Designing a nanobody against NrdH-redoxin

The starting design is a nanobody whose CDR loops and neighbouring framework sit against NrdH-redoxin from Desulfosporosinus. All structures and outcomes here are computer predictions, untested by experiment.

Target sequence: MKHEVIMYTLPLCPYCARAKRFLSSKGILFTEKNILFPGHFKEMRKVTDQIGVPITVVGERILTRFSSAEYEEVFQSK

Starting nanobody: QVQLVETGGGLVQAGGSLRLSCAASGNLADFILVGWYRQAPGKQRELVAAINIGLITDYADSVQGRFTISRDNAKNAVYLQMNSLTPEDTAVYFCNAIRPVPGGGGRLEEYWGQGTQVTVSS

Predicted complex (target, then binder):
Amino acid sequence: MKHEVIMYTLPLCPYCARAKRFLSSKGILFTEKNILFPGHFKEMRKVTDQIGVPITVVGERILTRFSSAEYEEVFQSK
Amino acid sequence: QVQLVETGGGLVQAGGSLRLSCAASGNLADFILVGWYRQAPGKQRELVAAINIGLITDYADSVQGRFTISRDNAKNAVYLQMNSLTPEDTAVYFCNAIRPVPGGGGRLEEYWGQGTQVTVSS
Repeated sequence: MKHEVIMYTLPLCPYCARAKRFLSSKGILFTEKNILFPGHFKEMRKVTDQIGVPITVVGERILTRFSSAEYEEVFQSK
Repeated sequence: QVQLVETGGGLVQAGGSLRLSCAASGNLADFILVGWYRQAPGKQRELVAAINIGLITDYADSVQGRFTISRDNAKNAVYLQMNSLTPEDTAVYFCNAIRPVPGGGGRLEEYWGQGTQVTVSS
């Protein structure tokens, strides 16, 4: 079953750009939430105590920073 | 190293007003998000109000319309105007500021003040 994918980001964030390119290259839809908007930052803080972007939420998984190995593991089809 | 110092707390009667100030030792213009949190005894700390570098704000539902956050980068300060206070507003109020780590790829630095007590009596 597919899960909604949410990514919390900032402008001019290199790891955010890499994470978005990864998802787009695999045709994975996601909702981007720019944490300059205080409401989106508030949401992110409820999900994780990490203080950094990107934060990608998919099902029970919370991915911090960008790691291509971790993203490949999470988003692979089986 | 950035220090945040809150002032303006105290005892006030219900229906009254207080203005909290947060003075920053660093350059406030570097902070993308600044805000006020509060923590009442036995409760979790909650966001009260936040303002971003572009002056976009967010408020807790319980304070919407009564509290106003503002930032003055020239004075290196953040303010919280609190009107129509009730005993349920009694808490320690903390200033918070967030900025990106230079070259950090997306890492953030978070700073907190020591807090200022606000007590609203009936």

Numbering runs sequentially along each chain rather than following an antibody scheme. CDR1, CDR2 and the framework gather around the target's L36, F37 and the helix spanning P38 to R45. CDR3 runs alongside the target's I51–V53 loop and reaches Y15. Each candidate adds mutations to the template, meaning the best design so far.

Is G106F tolerated without loss of affinity? No, predicted affinity falls sharply. In the template, this CDR3 glycine forms a backbone hydrogen bond with the target's V53. With phenylalanine, no reliable binding arrangement emerges, perhaps because the ring cannot fit where the two backbones meet.

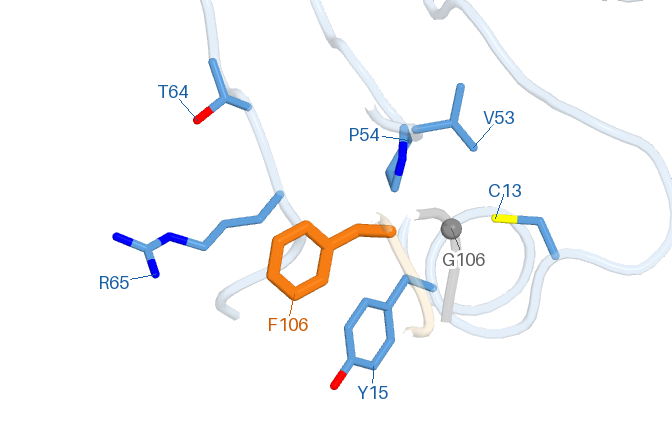
G106F near the target's C13, Y15, V53 and R65, with the old side chain gray, the new one orange and target residues blue. Each close-up shows one of several predicted models, with close polar atoms joined by dashes; the text goes by what most predictions agree on, which may be fewer bonds.

Before I order I56Y with E110F, do they hurt binding? Yes, predicted binding suffers badly. I56 in CDR2 rests against the target's F37, while E110 in CDR3 forms a salt bridge with the target's R45 and touches I51. The candidate has no dependable pose. Losing the charge pair is a plausible cause, but the two mutations cannot be separated here.

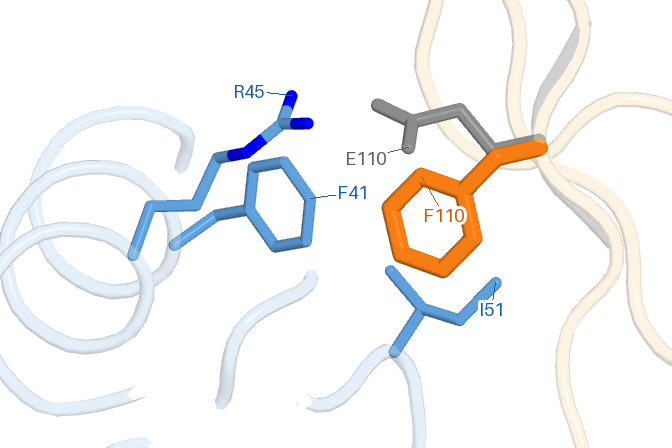
E110F, overlaid on the template's pose, near the target's F41, R45 and I51.

Would I regret ordering G106A? Probably, as modelled binding gets worse. Alanine keeps the backbone hydrogen bond to the target's V53 and even adds a side-chain contact with it, so the contacts do not explain the loss. The loop may need glycine's backbone freedom or its lack of bulk.

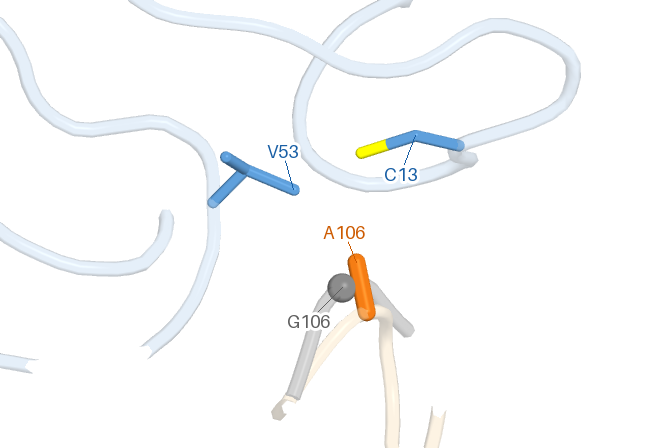
G106A beside the target's C13 and V53.

What does E110Y do to complex formation? It is predicted to be strongly disfavoured. Tyrosine cannot reproduce glutamate's salt bridge to the target's R45, and the nanobody is no longer placed with confidence. This mutation comes alone, strengthening the case that the acid matters.

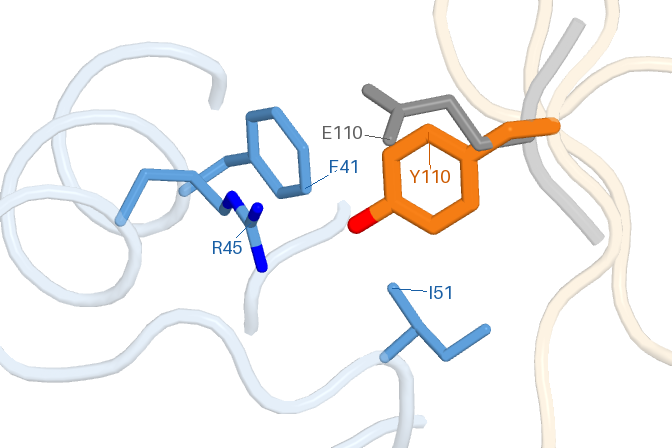
E110Y near the target's F41, R45 and I51.

Can the template take L108E and keep its affinity? No, the computed loss is large. L108 in CDR3 lies against the target's I51 and G52 and forms a backbone hydrogen bond to I51. Glutamate leaves the pose uncertain, probably because a charge is costly in these nonpolar surroundings.

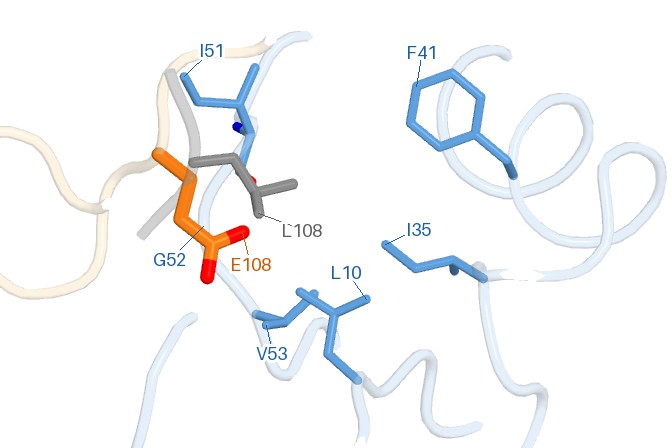
L108E among the target's L10, I35, F41, I51, G52 and V53.

Before A50T goes on the order sheet, does it hurt binding? No, it is predicted to help. Alanine at this CDR2 position touches only the target's P38, whereas threonine also reaches F41, suggesting that it fills spare room against the helix.

Other contacts shift too. The binder's L33 trades the target's P38 for I35, L47 gains F41 and D58 gains G39, while N52 loses its packing against L36 and I56 loses F37. A50T joins the template.

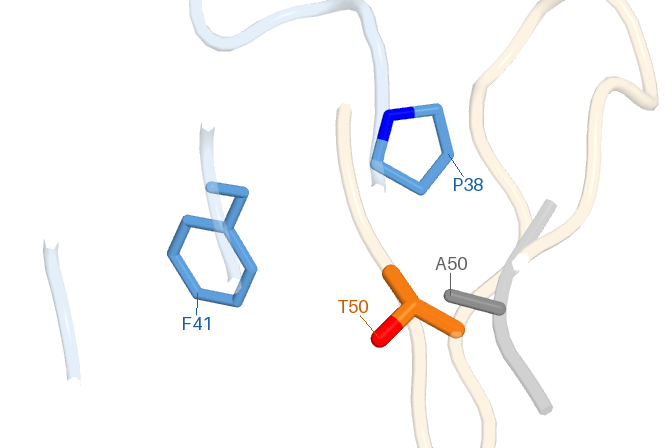
A50T beside the target's P38 and F41.

Is L108N something I'd regret ordering? Very likely, since predicted binding is far worse. The leucine still covers the target's I51 and G52 in this template, and with asparagine no convincing complex forms. An uncharged polar group fails much as glutamate does, which points to a need for hydrophobic contact.

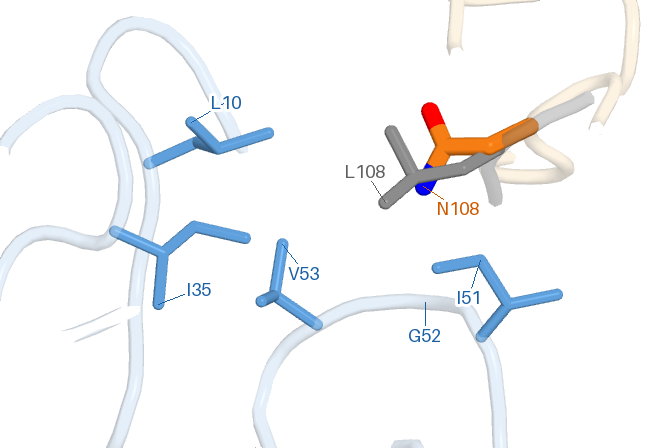
L108N, overlaid on the template's pose, near the target's L10, I35, I51, G52 and V53.

How does N96G affect complex formation? The prediction turns heavily against it. N96, at the base of CDR3, only grazes the target's R45, yet glycine leaves the binding mode unresolved. So faint a contact hardly explains this, and the asparagine may instead support the loop's shape.

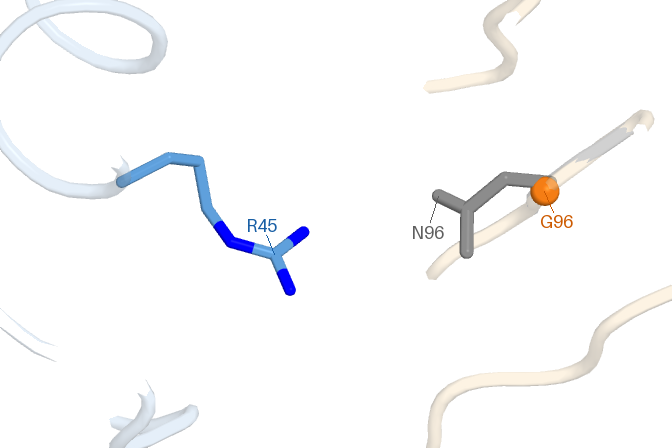
N96G, overlaid on the template's pose, near the target's R45.

Is T50I tolerated without loss of affinity? Yes, predicted affinity is about unchanged. Isoleucine meets the target's P38 and F41 just as threonine does. Elsewhere, the binder's Y37 gains packing against R45 and L33 loses I35. Both residues at position 50 are beta-branched, so shape seems to count for more than the hydroxyl. The template keeps threonine.

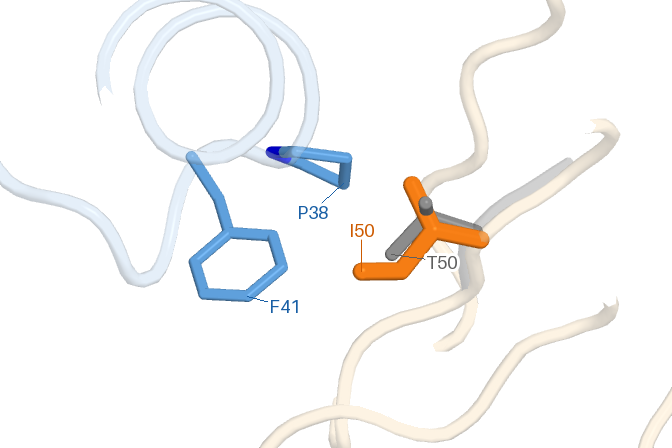
T50I beside the target's P38 and F41.

Would ordering A29S with N52S set binding back? No, the pair improves modelled binding. Position 29 in CDR1 makes no lasting target contact before or after. In CDR2, serine at 52 preserves asparagine's hydrogen bond to the backbone of the target's L36 and its contact with P38.

The binder's I56 regains the target's F37, and E110 picks up I51 as I98 loses it. The smaller serine may let CDR2 settle closer, but neither mutation can be credited alone. Both enter the template.

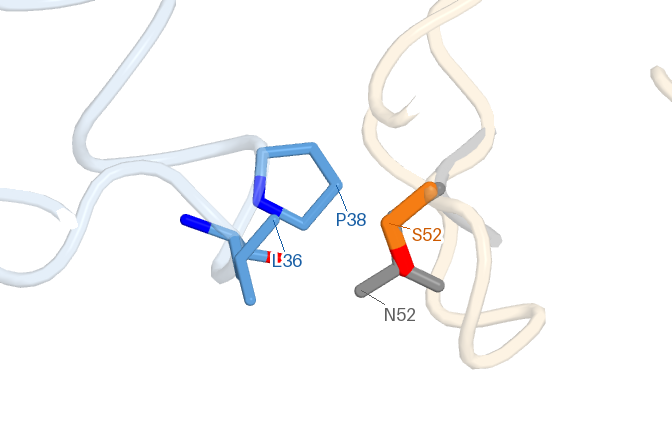
N52S beside the target's L36 and P38.

Would I regret ordering D58G with Y59R? Probably, because binding is expected to be much worse. In CDR2, D58 lies against the target's P38 and G39 and forms a salt bridge with K42, which also hydrogen-bonds to the backbone of the binder's Y59. The candidate finds no trustworthy fit. Removing an acid and adding a base near a lysine looks unfavourable, though either mutation could be responsible.

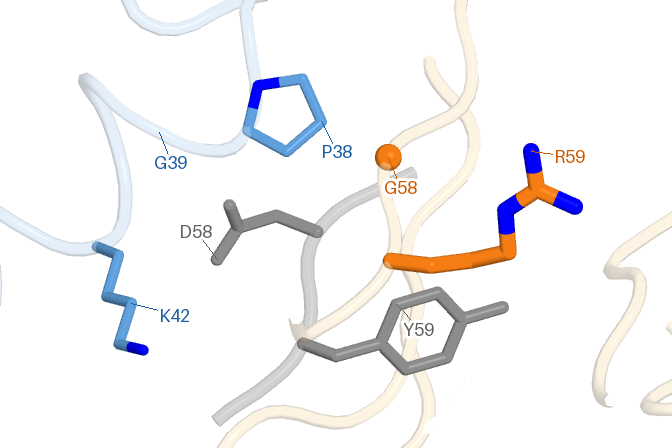
D58G and Y59R near the target's P38, G39 and K42.

What happens to complex formation with R107D? It is predicted to be favoured. This CDR3 arginine only brushes the target's G52, and in the starting design it sits near the like-charged R65. Aspartate forms a salt bridge with R65, the likely source of the gain. R107D is carried into the template.

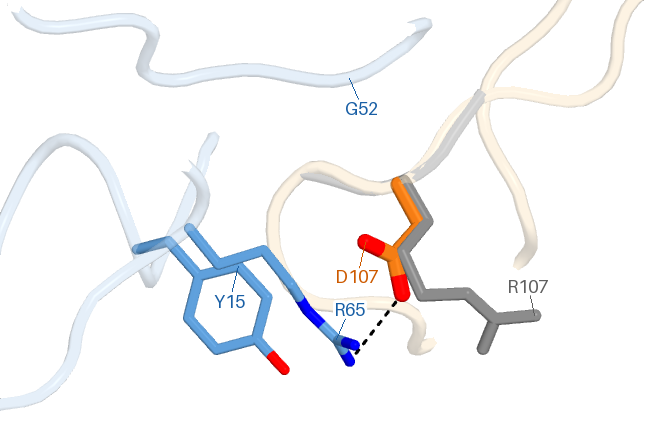
R107D near the target's Y15, G52 and R65.

Are G106F and L108I tolerated together? No, computed affinity drops steeply. The mutations replace the glycine bonded to the target's V53 and the leucine covering I51 and G52, and the pose becomes unreliable. G106F is already severely damaging alone, so this says little about isoleucine at 108.

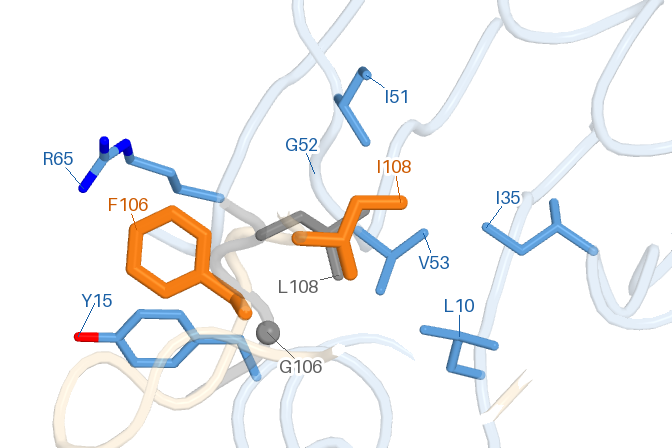
G106F and L108I near the target's Y15, I51, G52, V53 and R65.

Before I order S52Y with G106N, do they hurt binding? Yes, severely, according to the prediction. The binder's S52 sits against the target's P38, and G106 pairs with the backbone of V53. With larger residues at both sites, no clear docking remains. This fits the other replacements of G106, although the tyrosine may also crowd the interface.

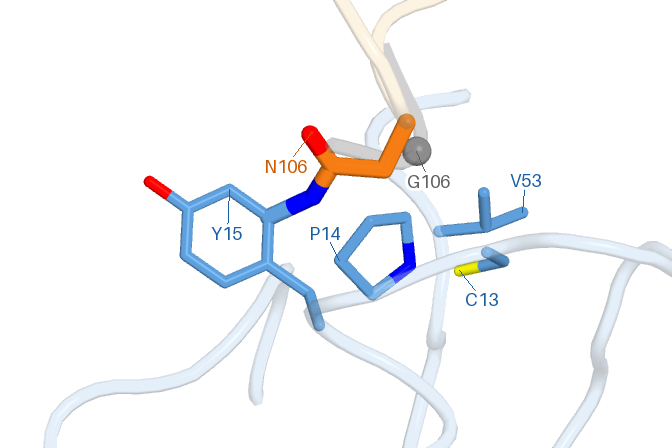
G106N near the target's C13, P14, Y15 and V53.

Is L108R an order I'd regret? Most likely, as predicted binding weakens greatly. Arginine replaces the leucine against the target's I51 and G52, and the nanobody's placement becomes doubtful. Acidic, neutral polar and basic residues all fare badly here, consistent with a site that needs a nonpolar side chain.

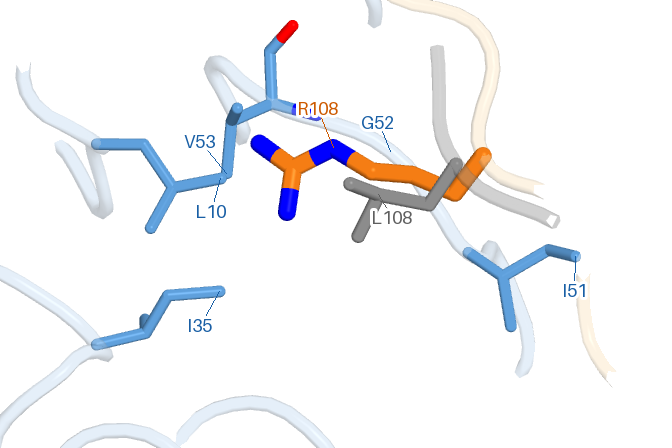
L108R, overlaid on the template's pose, near the target's L10, I35, I51, G52 and V53.

How does E110K change complex formation? It is predicted to be strongly disfavoured. Lysine touches the target's I51, and the binder's S52 shows a hydrogen bond to the backbone of L36. However, the salt bridge to R45 gives way to two positive charges side by side, and that repulsion probably outweighs the added contacts.

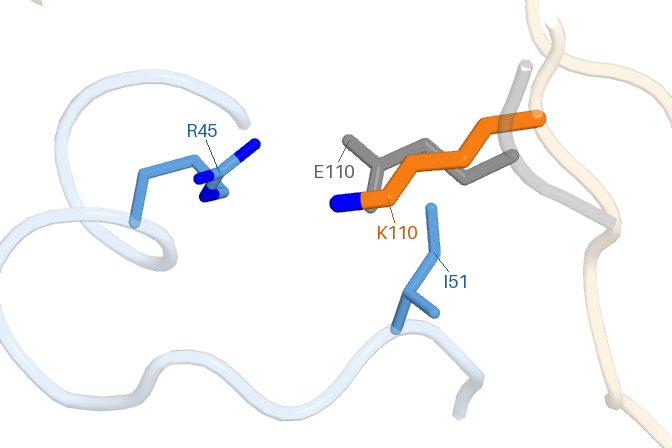
E110K beside the target's R45 and I51.

The best design overall carries A29S, A50T, N52S and R107D. It has a confidently modelled interface and is predicted to bind far better than the starting nanobody.

Final nanobody: QVQLVETGGGLVQAGGSLRLSCAASGNLSDFILVGWYRQAPGKQRELVATISIGLITDYADSVQGRFTISRDNAKNAVYLQMNSLTPEDTAVYFCNAIRPVPGGGGDLEEYWGQGTQVTVSS

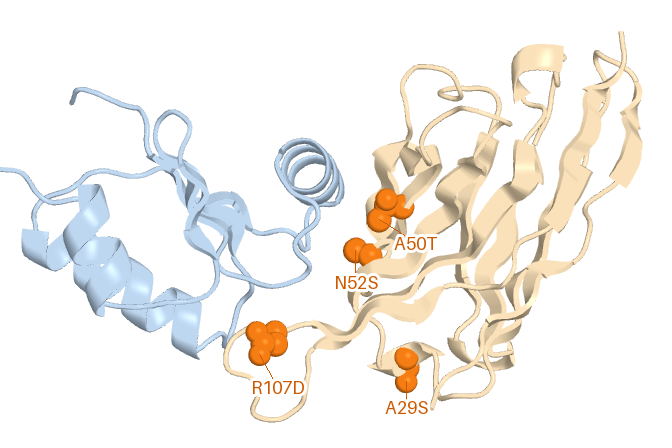
The final complex, with the target pale blue, the binder pale orange and side chains that differ from the start as orange spheres.

The predictions favour a binder that meets this target's positive charges with acids: D58 for K42, D107 for R65 and E110 for R45. They favour threonine or isoleucine at binder position 50, against the target's P38 and F41. Serine suits position 52, though it is only seen together with S29. The binder's I32, L33, L47, I56 and I98 supply the surrounding hydrophobic contacts, and Y37 hydrogen-bonds to the target's R45.

In CDR3, the predictions favour glycine at 106, pairing with the backbone of the target's V53, leucine at 108 over I51 and G52, and keeping N96 despite its slight contact. They argue against adding a side chain at 106, putting polar or charged residues at 108, and placing an aromatic or positive residue at 110.